# Side-chain substitutions in a nanobody against an archaeal HEPN domain protein

Target, a HEPN domain protein from Archaea: MAEGKIEVLLRVADVNLARAEKRFQADEYDSAVFHASLAVESAANALILELGGVEAKDHRALSGLAAVLRRVKPELLMEGKYVQLIERGREIQREVVYARYPLKVGGKWVTPMEYYTREKTRKIIDDAKFVVGGIKAYFM

Starting nanobody, numbered sequentially along its chain: QVQLQESGGGLVQPGGSLRLSCAASGSISRFYATGWYRQPPGKQREWVATIYSDGETAYADSVKGRFAISRDNAKNTVYLQMNDLKPEDTAVYYCNAVNRYEESWGQGTQVTVSS

Every structure and binding outcome described here was computed, and none was measured.

## The CDRs and the target surface around Pro74, Leu77 and Met78

The first mutant carried A58R in the binder's CDR2, where Ala58 had rested against the target's Pro74. When it was introduced, the predicted complex was far weaker. The mutant could not be placed reliably, but a long, positive side chain may have been a poor fit so near the target's Arg70 and Arg71.

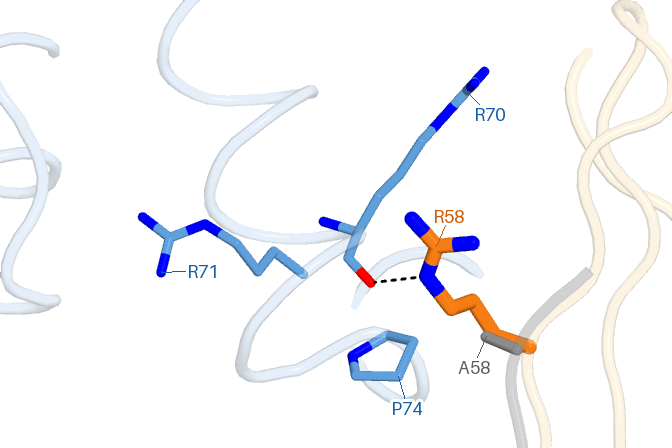
A58R near the target's Arg70, Arg71 and Pro74, with the old side chain gray, the new one orange and target residues blue. Each close-up shows one of several predicted models, with close polar atoms joined by dashes; the text follows the consensus of the predictions, so the two can differ.

A58Q was then paired with V98W. Ala58 had met the target's Pro74, and Val98 in CDR3 had lain against Met78 and Val83. Built from the running best, this mutant was predicted to be much the weaker binder. Its placement was uncertain, and either larger side chain could have crowded the interface.

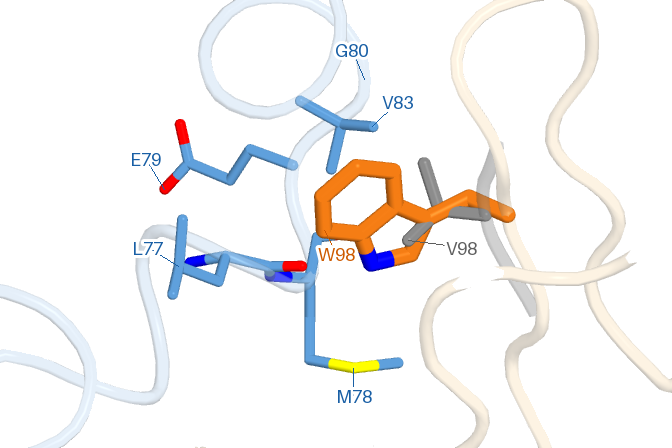
V98W, laid onto the earlier design's pose, with the target's Leu77, Met78 and Val83.

Y32V and A33F changed CDR1, where Tyr32 had covered the target's Leu77 and Val83, and Ala33 had touched Met78. The binder bearing both was predicted to stick far worse than the running best. No dependable model emerged, so the lost ring at 32 and the added bulk at 33 both remained suspects.

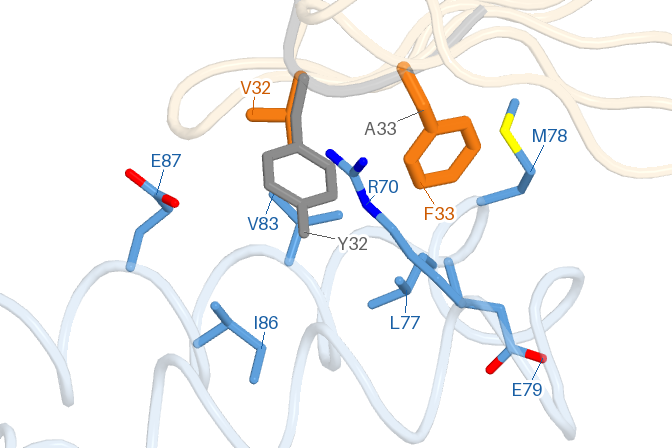
Y32V and A33F, laid onto the earlier design's pose, near the target's Leu77, Met78 and Val83.

S53R replaced a CDR2 serine that had no consistent contact with the target. For this mutant, predicted affinity declined sharply. The binding geometry became uncertain, and the contacts offered no explanation.

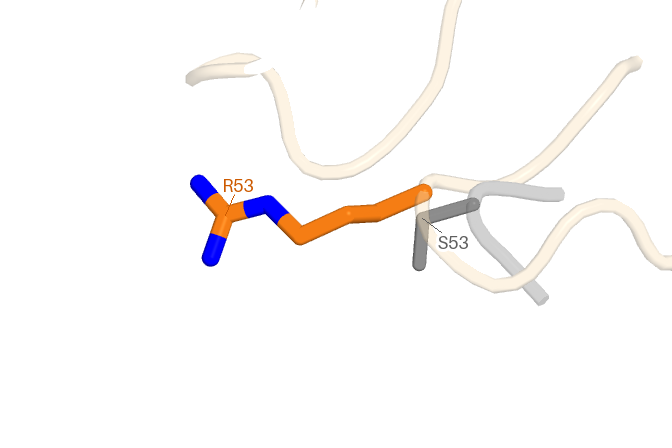
S53R, with no target residue close enough to be drawn.

Y32R, made alone, removed the ring lying over the target's Leu77 and Val83. Modelled binding was far worse than that of the running best. No reliable placement was found; a flexible, charged side chain was probably a poor substitute for a flat ring on these hydrophobic residues.

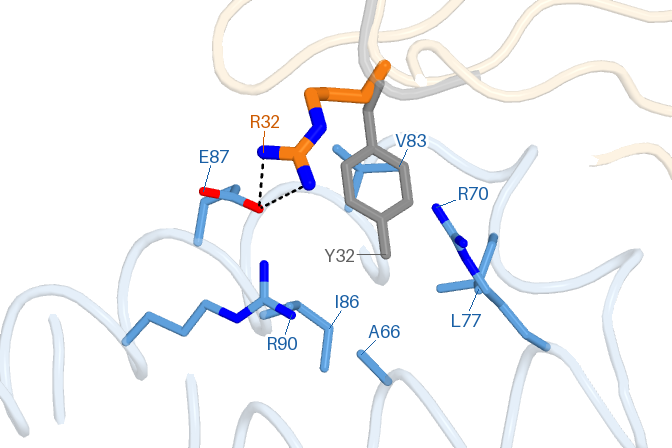
Y32R near the target's Arg70, Leu77, Val83 and Glu87.

Y52W came with R100H. The binder's Tyr52 had leaned on the target's Arg70 and Leu77, while Arg100 had lain along Glu87 and formed a salt bridge with Glu91, near the like-charged Lys123. The prediction for the pair was a large impairment. Without a trustworthy model, tryptophan's bulk could not be separated from histidine's shorter reach and mostly neutral charge.

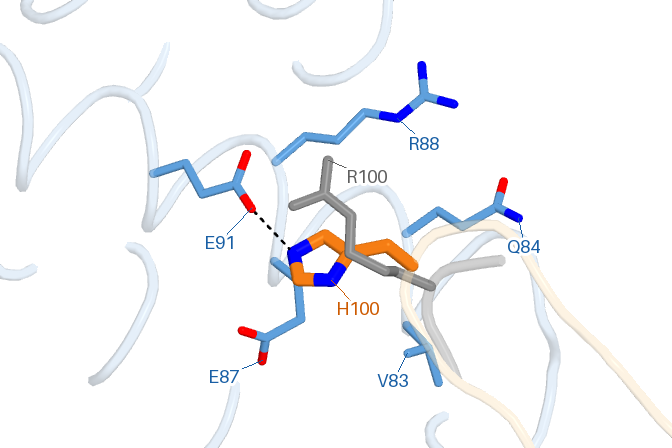
R100H near the target's Gln84, Glu87 and Glu91.

## CDR3, position 52 and the target from Pro74 to Glu91

V98E put an acid where the binder's valine had touched the target's Met78 and Val83. With it, the computed complex was much weaker. The mutant found no convincing position, plausibly because burying a carboxylate against nonpolar side chains costs it its water.

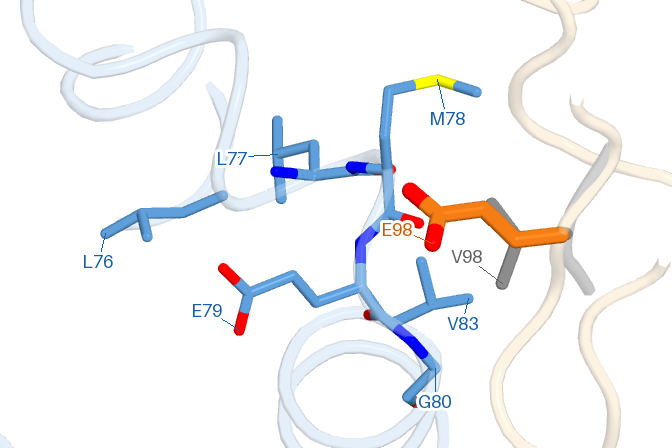
V98E, laid onto the earlier design's pose, with the target's Met78, Glu79 and Val83.

E103K reversed the charge of a CDR3 residue that had hydrogen-bonded to the backbone of the target's Gly80. Made from the running best, this mutant was predicted to be by far the stronger binder, and it was carried forward. Lys103 bonded to the backbone of Met78 instead. The binder's Asn96 gained contact with Met78 as Ala33 lost it, and Arg100 now reached Gln84. A lysine amine suits a backbone carbonyl, and the reversal may also have eased repulsion from the target's Glu79, although no salt bridge appeared there.

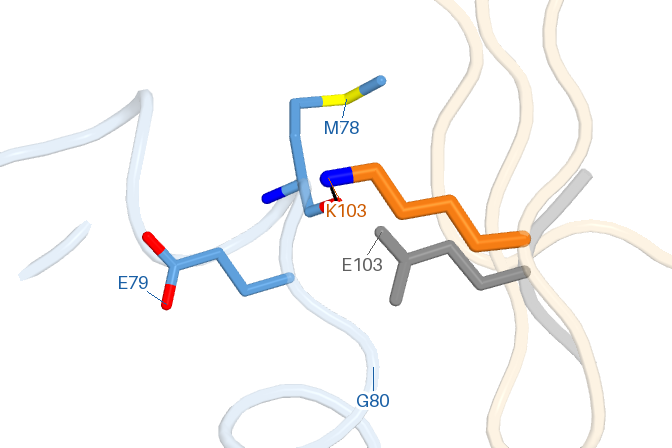
E103K beside the target's Met78, Glu79 and Gly80.

Y52H and K103Q came next. In the running best, Tyr52 had touched the target's Arg70 and Leu77 and hydrogen-bonded to the Pro74 backbone, while Lys103 had bonded to the Met78 backbone. The binder bearing both was expected to hold the target far less well. Its placement was unreliable, and the smaller, more polar ring or the lost charge could have been responsible.

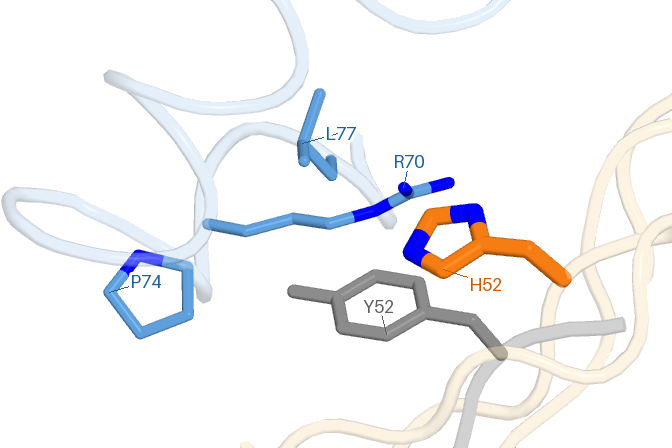
Y52H near the target's Arg70, Pro74 and Leu77.

V98T exchanged a methyl for a hydroxyl in the valine that had met the target's Met78 and Val83. Predicted affinity fell steeply. Thr98 hydrogen-bonded to the Met78 backbone and touched Met78 and Glu79, but no longer Val83. Because threonine is nearly the shape of valine, polarity was the likely problem, and the new hydrogen bond did not seem to compensate.

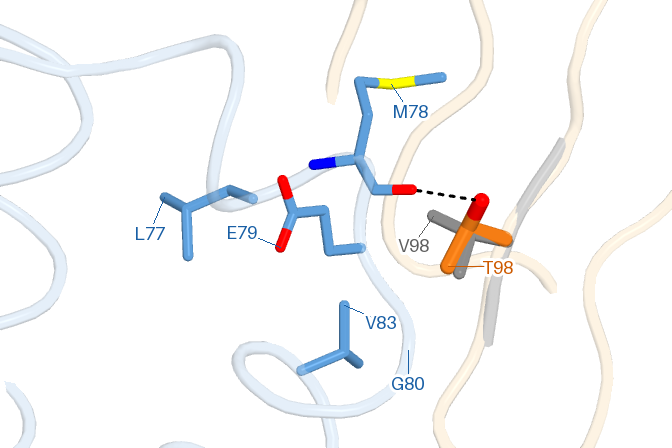
V98T with the target's Met78, Glu79 and Val83.

V98T was also combined with R100K. Val98 had touched the target's Met78 and Val83; Arg100 had lain along Gln84 and Glu87 and paired with Glu91, close to the positive Arg88 and Lys123. Computed binding was far below that of the running best, with no settled geometry. Since V98T alone had caused a large predicted loss, this mutant said little about lysine.

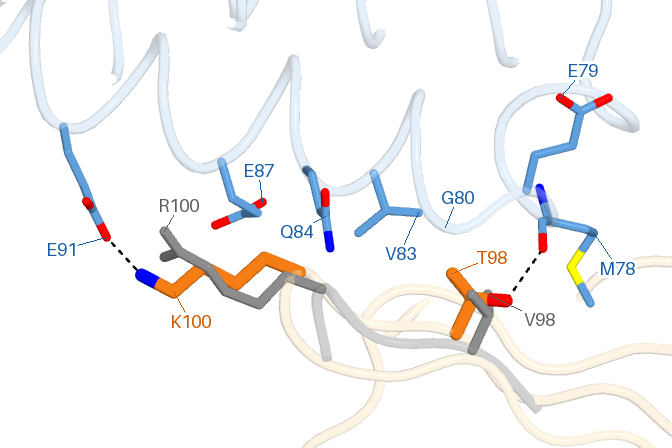
R100K and V98T with the target's Met78, Val83, Glu87 and Glu91.

R100Y alone replaced the arginine that had run past the target's Gln84 and Glu87 to Glu91. The predicted effect was a severe impairment. The model was unreliable, but a neutral tyrosine could not have kept the salt bridge, which suggested that this charge pair mattered despite the positive residues nearby.

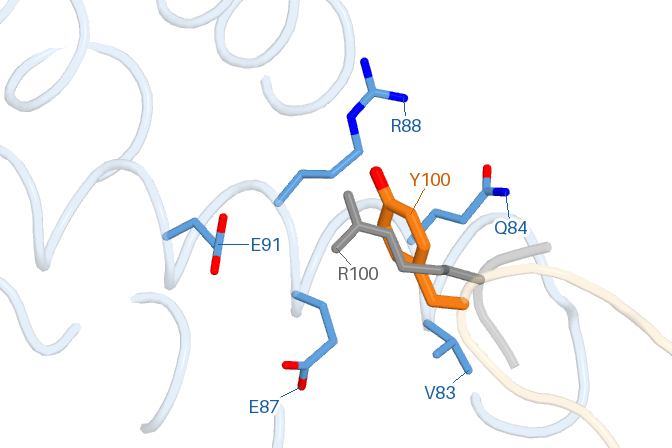
R100Y near the target's Gln84, Glu87, Arg88 and Glu91.

## Positions 34 and 52 and the CDR3 loop

T34I and Y52F were made together. The binder's Thr34 in CDR1 had only grazed the target's Met78, while Tyr52 had touched Arg70 and Leu77 and bonded to the Pro74 backbone. When both were introduced, the predicted complex was tighter, and this mutant became the running best. Ile34 still only brushed Met78, and Phe52 kept the ring's contacts without the hydrogen bond. Both substitutions removed a hydroxyl, but this mutant alone could not show which helped.

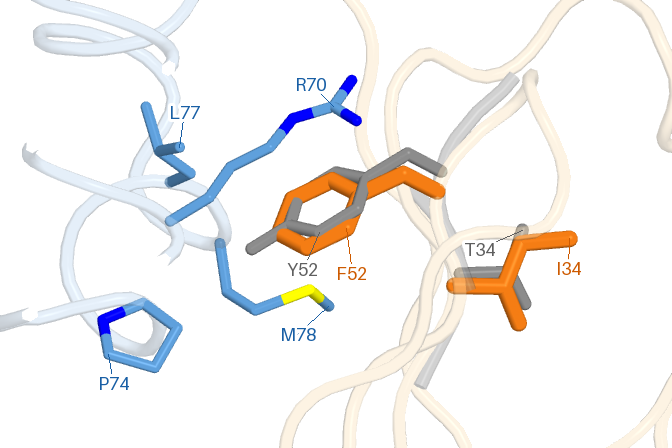
Y52F and T34I with the target's Arg70, Pro74, Leu77 and Met78.

I34M was paired with the reversion F52Y. Ile34 had skimmed the target's Met78, and Phe52 had rested on Arg70 and Leu77. Built from the running best, this mutant was the weaker binder in the prediction. Met34 stayed at the fringe of Met78, and Tyr52 regained its bond to the Pro74 backbone. That bond may not have repaid the cost of stripping water from the hydroxyl, though Met34 was also a possible cause.

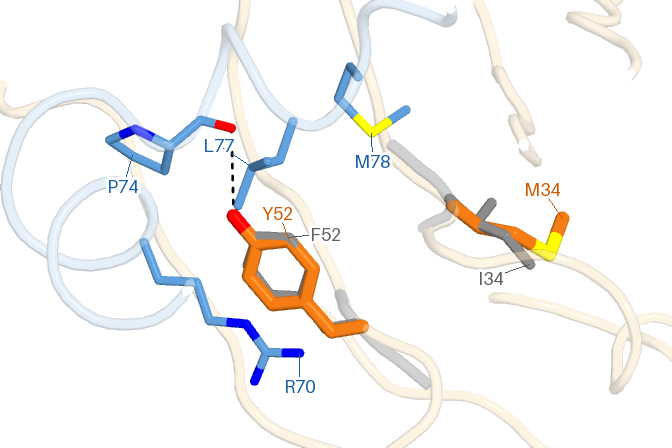
F52Y and I34M with the target's Arg70, Pro74, Leu77 and Met78.

I34M was then made alone, replacing the isoleucine at the edge of the target's Met78. The binder bearing it was predicted to stick about as well as the running best, which was retained. Met34 made the same marginal contact. This pointed to the tyrosine as the cause of the previous mutant's loss, and so to a preference for phenylalanine at 52.

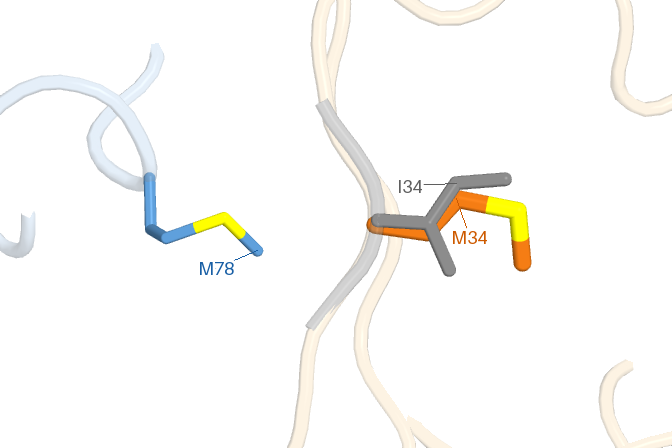
I34M beside the target's Met78.

I34V shortened that same lightly touching side chain. Predicted affinity held about steady, and Ile34 stayed. Valine also just brushed the target's Met78, so position 34 probably contributed too little contact to distinguish among these hydrophobic residues.

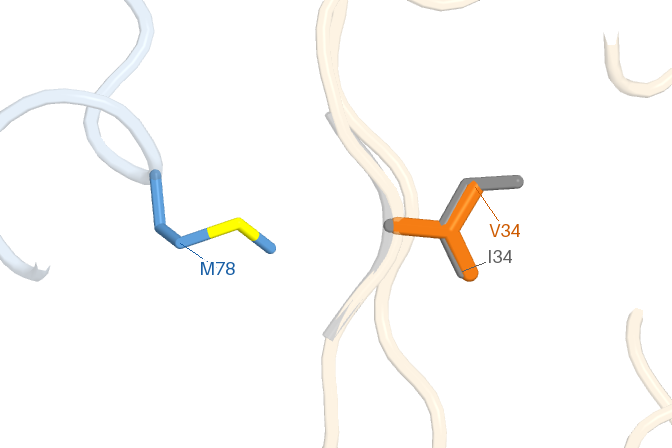
I34V beside the target's Met78.

N99I and R100G altered adjacent CDR3 residues. Asn99 had hardly touched the target's Val83, whereas Arg100 had met Gln84 and Glu87 and formed the salt bridge to Glu91. Modelled binding was much worse than that of the running best. Ile99 had no lasting contact, and Gly100 merely grazed Val83. The binder's Tyr101 gained contact with Val83 and Gln84, and Lys103 with Met78, but Tyr32 lost Leu77 and Val98 lost Val83. The missing salt bridge and a shifted loop were plausible causes, though neither substitution was tested alone.

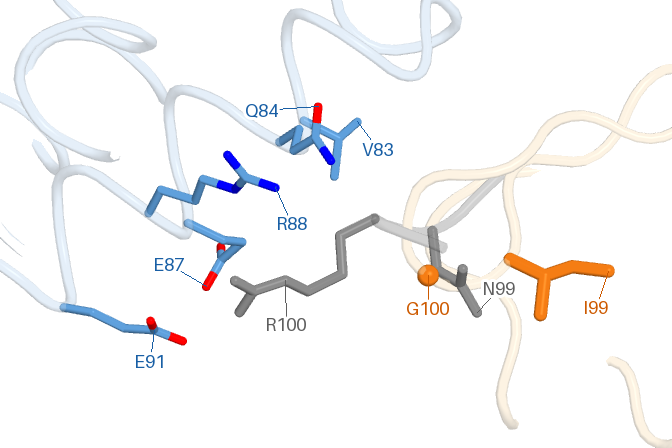
R100G and N99I near the target's Val83, Gln84, Glu87 and Glu91.

F52L removed the aromatic ring that had lain against the target's Arg70 and Leu77. The computed verdict was a large impairment. No credible placement was found. Leucine is hydrophobic too, so the site probably needed a flat ring, which can lie along an arginine while covering a leucine.

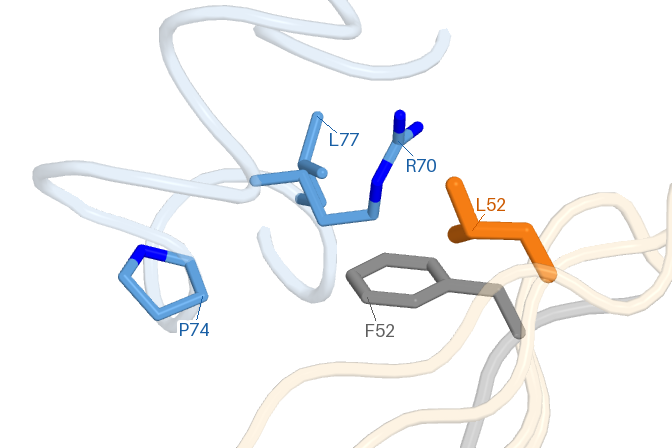
F52L near the target's Arg70, Pro74 and Leu77.

## What this target wants from a binder

The best design carried T34I, Y52F and E103K, and was predicted to bind far better than the starting nanobody, with a confidently modelled interface.

Final sequence: QVQLQESGGGLVQPGGSLRLSCAASGSISRFYAIGWYRQPPGKQREWVATIFSDGETAYADSVKGRFAISRDNAKNTVYLQMNDLKPEDTAVYYCNAVNRYEKSWGQGTQVTVSS

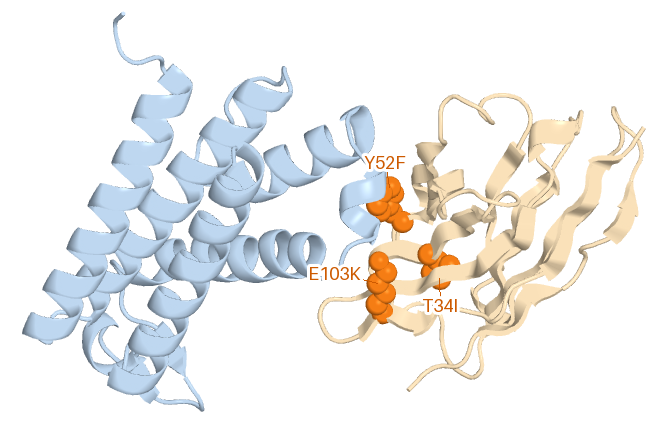
The final complex, with the target pale blue, the binder pale orange and side chains that differ from the start as orange spheres.

The predictions favored close, largely nonpolar cover for the target's Pro74, Leu77, Met78 and Val83. In the binder, that meant tyrosine at 32, phenylalanine at 52, a small alanine at 58 and valine at 98. Trp47 on Pro74 and Glu75, and Tyr37, Thr50 and Asn96 on Met78, completed this surface but were never varied. Position 34 accepted isoleucine, methionine or valine about equally.

Around that patch, the predictions favored Arg100 pairing with the target's Glu91, and lysine over glutamate at 103, bonding to the Met78 backbone. The binder's Asp54 and Glu56, also never varied, formed salt bridges with the target's Arg70.

The predictions argued against polar or charged residues at 98, arginine at 32, 53 or 58, a non-aromatic residue at 52, and giving up Arg100. They also discouraged adding a hydroxyl to the hydrophobic contacts: Thr98 and Tyr52 each made a backbone hydrogen bond, yet their nonpolar counterparts were predicted to bind better.